Substitutions in a minibinder against a bL12 C-terminal domain-containing protein

A cysteine, the only one in the target sequence, sits at the end of a helix and one turn from a phenylalanine, in a site that mixes nonpolar side chains with charged ones. The target is a large ribosomal subunit protein bL12 C-terminal domain-containing protein, and the binder is a 93-residue minibinder. All structures and binding outcomes here are computed, and none comes from an experiment.

Target sequence: MAGFFERLLGPEPVRRPIDQGTVDEAQALVRAGRKVEAIKLVRERTGAGLAEAKHVVDAVEQGHRIPVEPTPGQSLADRARELLAQDRAADAVTTVSRETGMTEAEASRFVDCLDR

Starting binder: MMIHDTRRVLRMAERLRSEARGLGTPSGRAVANEVNEMIGVIKSRMKKGLTVSATMVFRFLRMVLRKAQEARLPQKIIRMIKQIMRLAKRLAQ

In silico complex, binder last:
């Protein structure tokens, strides 16, 4: 468990893993021009130091994907459905393809079955 | 895959789902949920009269195997995943 968390969060480990909910809230705050609040949120949720939390928020601001701890019980299909709900179908296909090794064509067909 | 092979894969996947759920742990449920989604995709394609790709099954289960191994699930679960993967690999050729 501890080593898994450390591998997800880059070169300086944080004390608690970052989940997608925290990333989403941080992104919303950054989009609203409330970057300092986003940094504070990340610090509170992860126990990270200021520099580490700022690095995470900067990555969110730049549009980089943040490695996150999966929600227990949330399937790959559920994560793909969340991206579909955000009109991010290309990201859903890419996520399925990357995590399974499916070709983009196969991943697209898999994702199509999730909406139906 | 031919319909007979697809039904065989489906029965094996349903058994795997049941065994993973039977562990009664969050990790067992996580693996069972992944397998359940694959089952749903297979059934959806069968209902539409579409073929089910053996390669897709193999690649999806490779991801499931990685999760099961990382969570250190019982070897019985690992073997069941591998059995379906071996069948899917043969059917893809």
């Amino acid at each position: 468990m501890a080593g898994f968390f450390e591998r997800l969060l880059g070169p300086e480990p944080v004390r608690r893993p970052i989940d997608q909910g925290t990333v989403d809230e941080a992104q919303a705050l950054v989009r609203a021009g409330r970057k300092v609040e986003a940094i504070k949120l990340v610090r509170e949720r992860t126990g990270a130091g200021l520099a580490e939390a700022k690095h995470v928020v900067d990555a969110v601001e730049q549009g980089h994907r943040i490695p996150v701890e999966p929600t227990p019980g949330q399937s790959l299909a559920d994560r793909a459905r969340e991206l579909l709900a955000q009109d991010r179908a290309a990201d859903a296909v890419t996520t399925v393809s990357r995590e399974t090794g499916m070709t983009e064509a196969e991943a697209s067909r898999f994702v199509d079955c999730l909406d139906r | 895959m031919m319909i007979h092979d697809t039904r065989r894969v489906l029965r094996m996947a349903e058994r795997l789902r049941s065994e993973a759920r039977g562990l009664g742990t969050p990790s067992g449920r996580a693996v069972a949920n992944e397998v359940n989604e694959m089952i749903g995709v297979i059934k959806s394609r069968m209902k539409k009269g579409l073929t089910v790709s053996a390669t897709m099954v193999f690649r999806f289960l490779r991801m499931v195997l990685r999760k099961a191994q990382e969570a250190r699930l019982p070897q019985k679960i690992i073997r069941m995943i591998k059995q379906i993967m071996r069948l899917a690999k043969r059917l893809a050729q």

The binder meets the site with two helices. Its helix 2 runs from target S75, L76 and A77 to the cysteine, C113, while its helix 3 covers target E99 through M102. Both reach target L76 and F110. Each design is made from the best one so far, the incumbent, and is judged against it.

R59P replaces a helix 3 arginine that lies against target G101 and M102 and hydrogen-bonds to the G101 backbone. Carrying it, the binder is predicted to bind far worse than the starting design, which remains the incumbent. No reliable bound arrangement emerges. Proline cannot supply the arginine's hydrogen bond and lacks the backbone NH a helix needs, so it probably distorts helix 3 as well.

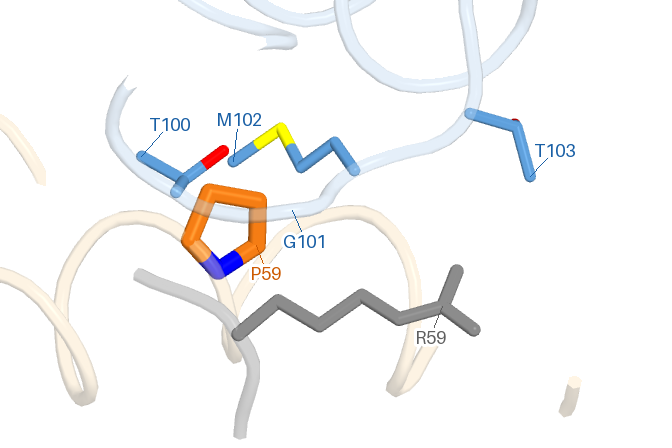
R59P overlaid on the earlier pose near target T100, G101, M102 and T103, with the old side chain gray, the new one orange and target residues blue. Only one of the repeated predictions is pictured each time, with dashes for its possible hydrogen bonds; the description keeps to bonds found in a majority of the models.

M63F changes a helix 3 methionine that rests on target L76, E99 and T100. It is worth a look, because it greatly improves predicted binding, and this design becomes the incumbent. The phenylalanine touches the same residues, while binder R59 gives up its hydrogen bond to target G101. A broad, rigid ring likely covers the leucine and the nonpolar parts of its neighbors better than a flexible methionine does.

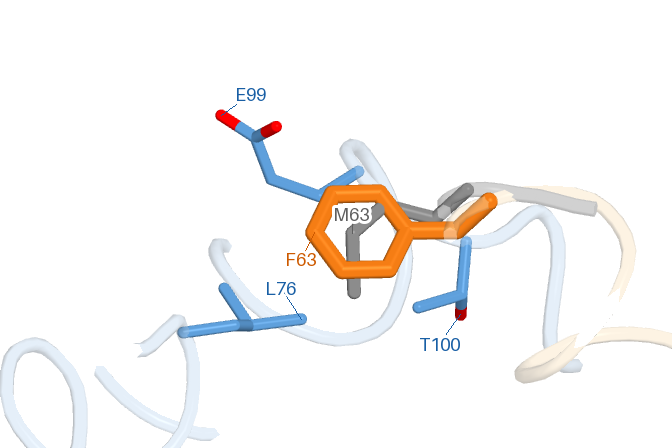
M63F beside target L76, E99 and T100.

E37D shortens a helix 2 glutamate that touches target A77 and forms a salt bridge with R81, close to the like charge of D78. The binding outlook is likely positive, and the substitution is carried forward. Aspartate keeps those relationships and adds a hydrogen bond to target S75, although binder R59 comes away from G101. The shorter side chain seems to place its carboxylate where it can serve both the serine and the arginine.

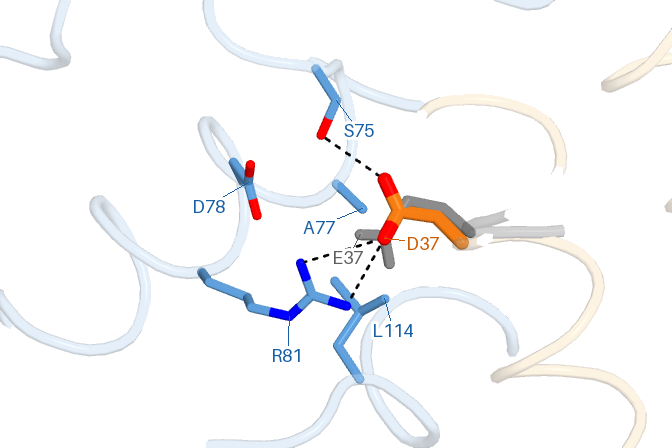
E37D among target S75, A77, D78 and R81.

R45E/F63V reverses the charge of a helix 2 arginine that touches target C113 and removes the ring lying on L76, E99 and T100. With both substitutions, the binder is expected to bind about like the incumbent, which stays. Binder E45 touches target R109 and C113, while V63 reaches only T100. The binder shifts, bringing its V41 against target L114, its L50 against R109 and its K48 into a hydrogen bond with the D112 backbone. The hydrogen bonds from binder D37 to target S75 and from binder R66 to target E99 disappear. An acid beside R109 and the added contacts may offset the smaller side chain at 63, but the effects cannot be separated.

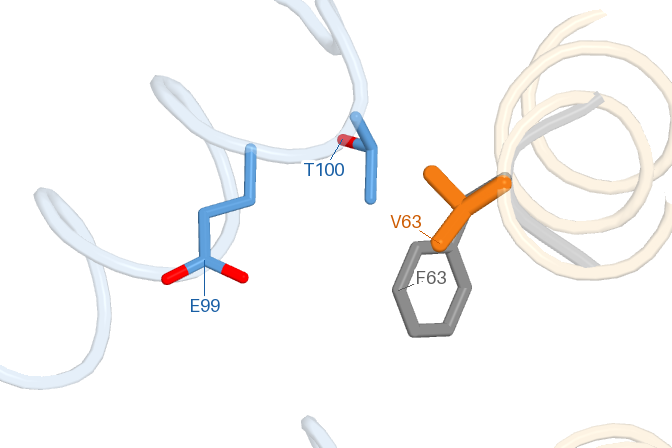
F63V with target E99 and T100, the old binder overlaid on the new pose.

E34D/R66K makes two substitutions that preserve charge. Binder E34, in helix 2, touches target S75 and hydrogen-bonds to the L76 backbone, and binder R66, in helix 3, hydrogen-bonds to the E99 backbone. The pair deserves attention because it severely impairs predicted binding, and it is dropped. D34 retains the glutamate's contacts, whereas K66 has no lasting partner. The lost bond or the shorter reach at 34 could contribute, but the contacts do not settle why the loss is so large.

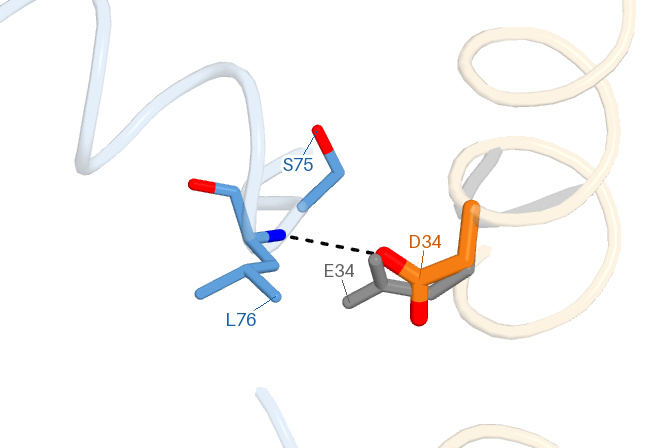
E34D with target S75 and L76, the old binder overlaid on the new pose.

E34R/M56R puts arginines in place of that same glutamate, at target S75 and L76, and a helix 3 methionine resting on target M102. The predicted outlook is strongly negative, and the incumbent stands. The binder cannot be placed on the target with confidence. Arginine's side chain cannot accept a hydrogen bond as glutamate's does, and at 56 it brings charge to a nonpolar contact, so either substitution could be responsible.

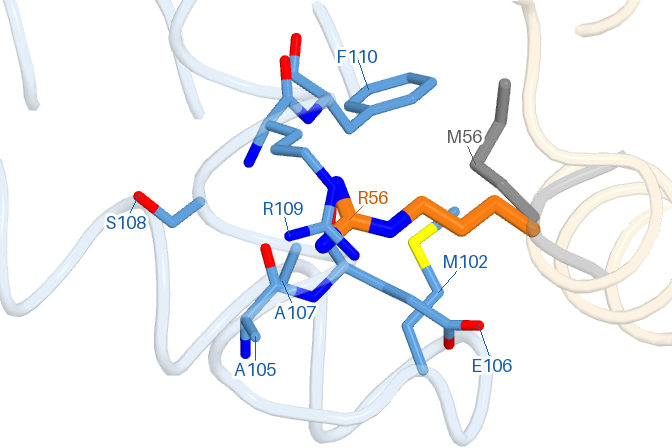
M56R overlaid on the earlier pose near target M102, E106, R109 and F110.

D37R/R66Y exchanges the aspartate that engages target S75, A77 and R81, along with the arginine bonded to the E99 backbone. Carrying these, the binder is modelled to bind far worse than the incumbent, and neither is kept. The complex is too uncertain for contacts to be read. An arginine at 37 would face target R81 with a like charge, a plausible penalty, though the tyrosine's share is unknown.

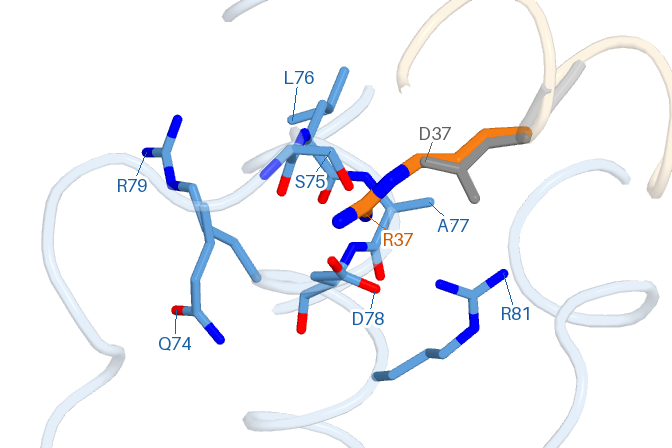
D37R overlaid on the earlier pose near target S75, A77, D78 and R81.

S44N/K47R alters two helix 2 residues, a serine that touches target C113 and a lysine with no consistent target contact. The pair is worth noting because it improves computed binding, and both substitutions pass into the incumbent. N44 stays against C113 and adds hydrogen bonds to its backbone and to target D115. Binder R59 also regains its contact with G101, while R47 remains unengaged. The asparagine amide, able to donate and accept hydrogen bonds at a longer reach than serine, is the likelier contributor, but no design tests it alone.

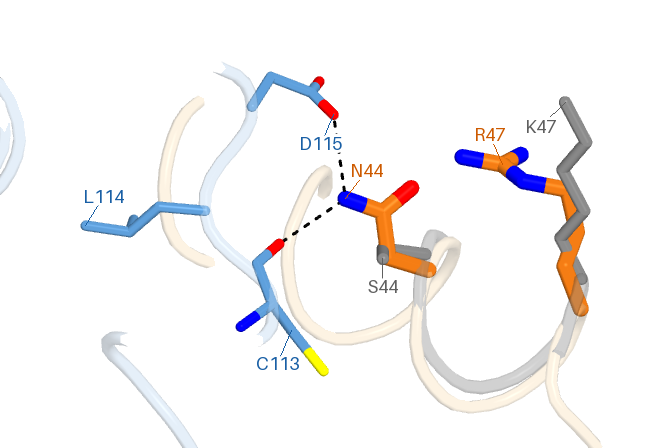
S44N/K47R with target C113, L114 and D115.

F63Y adds a hydroxyl to the binder ring that covers target L76, E99 and T100. The binding outlook is likely neutral, so phenylalanine stays. Tyrosine meets the same residues, which suggests that the ring does the work and the hydroxyl is merely tolerated.

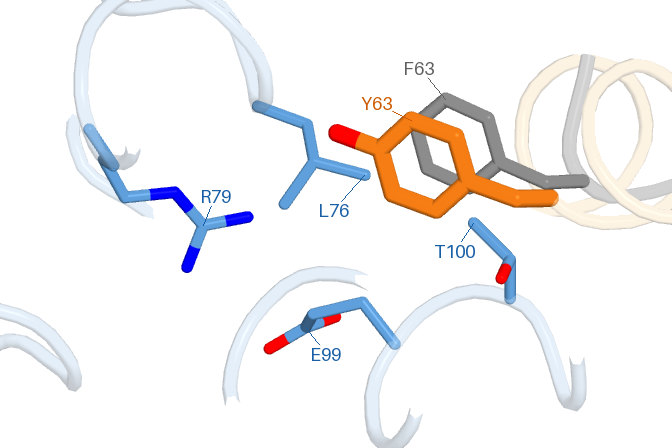
F63Y beside target L76, R79, E99 and T100.

S53N/R66Q changes a binder loop serine that grazes target E106 and the arginine bonded to the E99 backbone. With this pair, the binder is predicted to bind much as the incumbent does, and it is not adopted. N53 only brushes target R109, and Q66 holds no stable contact. Binder M56 gains target E106, while binder R59 loses G101 and F63 loses E99. The bond from R66 appears dispensable here, which casts suspicion on E34D in the earlier E34D/R66K design without proving the case.

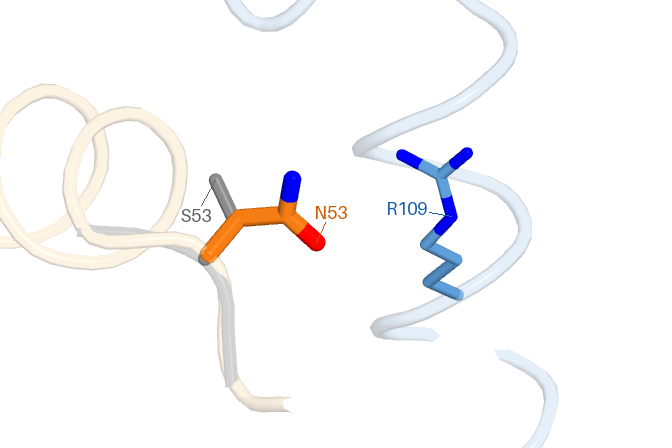
S53N near target R109, the old binder overlaid on the new pose.

E34F places an aromatic ring where the binder's glutamate touches target S75 and bonds to the L76 backbone. It is instructive because it sharply weakens predicted binding, and the glutamate is retained. No dependable complex is found. Target L76 lies at the start of a helix, where exposed backbone NH groups tend to favor an acidic partner, and a phenyl ring presumably adds bulk while leaving that need unmet.

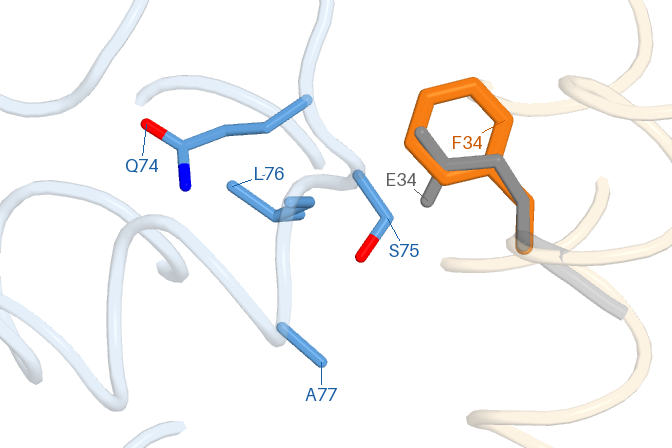
E34F overlaid on the earlier pose near target Q74, S75, L76 and A77.

V57T gives a polar group to a helix 3 position that has no regular contact with the target. The expected effect on binding is neutral, and the incumbent is unchanged. Threonine also stays clear of the target, and binder R59 slips off G101. Similar shape and a position outside the contact surface probably explain the tolerance.

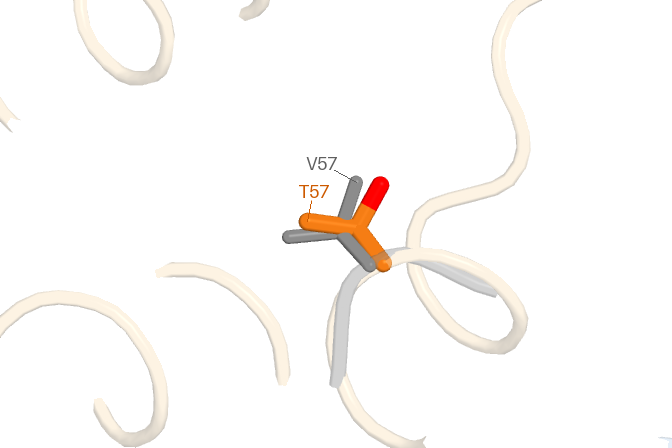
V57T, with no target residue near enough to be drawn.

F63Q swaps the ring on target L76, E99 and T100 for a polar amide. Carrying it, the binder is computed to bind far worse than the incumbent, so F63 remains. Glutamine keeps only the L76 contact, and the binder moves: its P26 meets target P72, its S27 hydrogen-bonds to E69 and its R59 touches T100. These additions apparently cannot make up for the loss of nonpolar cover over this patch.

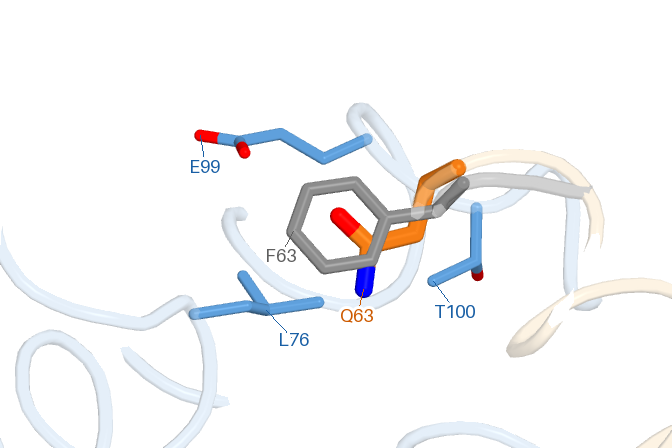
F63Q with target L76, E99 and T100, the old binder overlaid on the new pose.

G40Q adds a side chain to a helix 2 glycine that only skims target C113. It is of interest because it hardly moves predicted binding, and it is not carried forward. Glutamine makes only glancing contact with target C113 and L114. There seems to be room here, but little for the amide to engage.

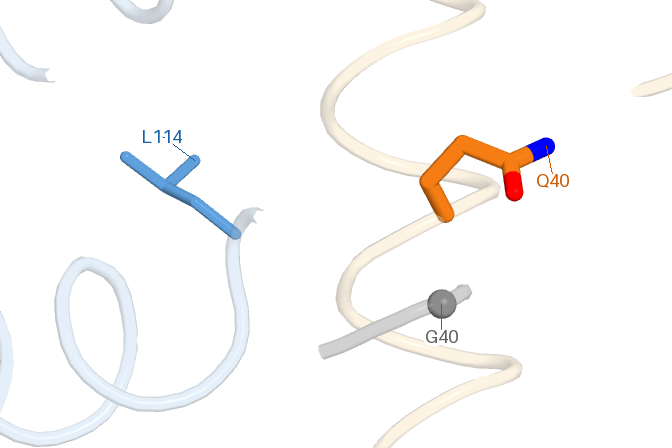
G40Q near target L114.

D37E/R62W lengthens the aspartate that engages target S75, A77 and R81, and replaces a helix 3 arginine in marginal contact with T100 and G101. The computed outlook is strongly negative, and the incumbent holds. E37 keeps the salt bridge but loses the S75 hydrogen bond, and W62 settles against T100. The binder shifts, breaking a salt bridge between its R59 and target E106 and the bond between its R66 and E99. Glutamate has already ranked below aspartate at 37, and the bulky tryptophan may add to that cost by displacing helix 3.

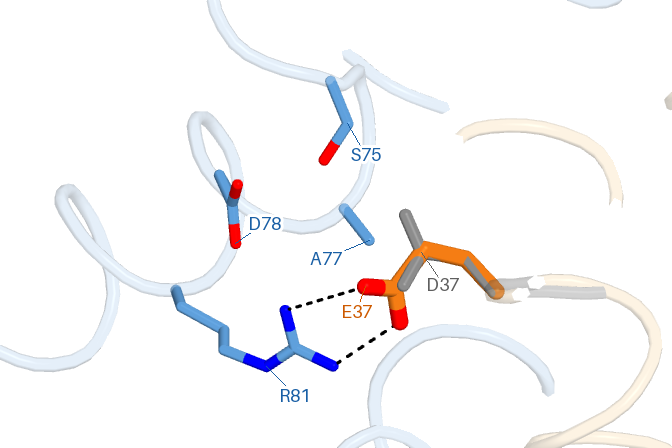
D37E with target S75, A77, D78 and R81, the old binder overlaid on the new pose.

E34W sets the largest aromatic side chain in place of the glutamate at target S75 and the L76 backbone. With it, the binder is predicted to bind far worse than the incumbent, and the substitution is discarded. Its position on the target is unresolved. As with phenylalanine, the likely cause is a large ring where a hydrogen-bond acceptor fits.

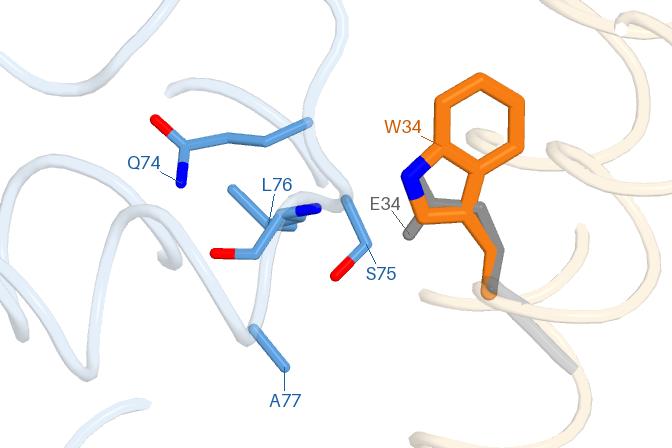
E34W overlaid on the earlier pose near target Q74, S75, L76 and A77.

Q69R adds positive charge at a helix 3 glutamine with no persistent target partner. It is worth noting because it leaves modelled binding about where it is, so the incumbent stays. The arginine finds no partner either, which probably accounts for the result, and a new contact between binder A30 and target P72 brings no evident benefit.

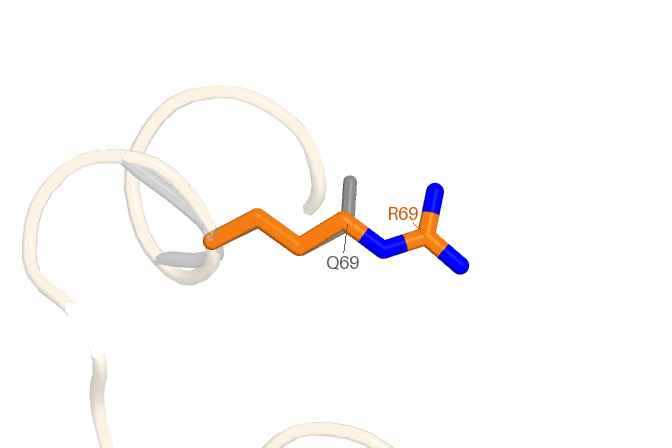
Q69R, with no target residue close enough to appear.

The best design overall carries E37D/S44N/K47R/M63F. It is predicted to bind far better than the start, and its interface is modelled with confidence.

Final binder: MMIHDTRRVLRMAERLRSEARGLGTPSGRAVANEVNDMIGVIKNRMRKGLTVSATMVFRFLRFVLRKAQEARLPQKIIRMIKQIMRLAKRLAQ

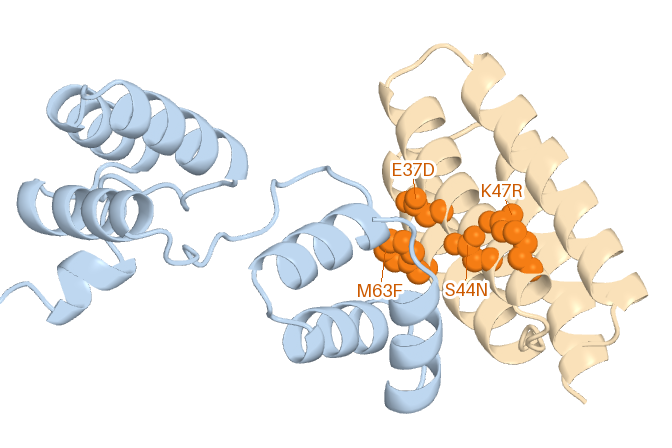
The whole final complex, with the target pale blue, the binder pale orange and the side chains that differ from the start as orange spheres.

On binder helix 2, the predictions favor well-placed polar groups at both ends of the contact. Glutamate at 34 bonds to the backbone of target L76, and every design that replaces it fares far worse, although only the aromatic replacements are tested alone. Aspartate is preferred to glutamate at 37, where it reaches both target S75 and R81. Asparagine at 44, favored in the company of R47, bonds to target C113 and D115. Binder V41 and R45 complete the cover over the cysteine.

On helix 3, the predictions favor a nonpolar side chain at 63 over target L76 and T100, with phenylalanine well ahead of methionine and tyrosine about its equal. Valine holds level in the one design that pairs it with R45E. Binder M56 and F60 cover target M102 and F110, and R59 lies along G101 and M102 while pairing with E106. Binder positions 40, 57 and 69 tolerate the substitutions tried without gain, as do 53 and 66 in S53N/R66Q. The predictions argue against proline at 59, aromatic rings at 34 and glutamine at 63, and, less certainly because they come in pairs, against arginine at 34, 37 or 56 and tryptophan at 62.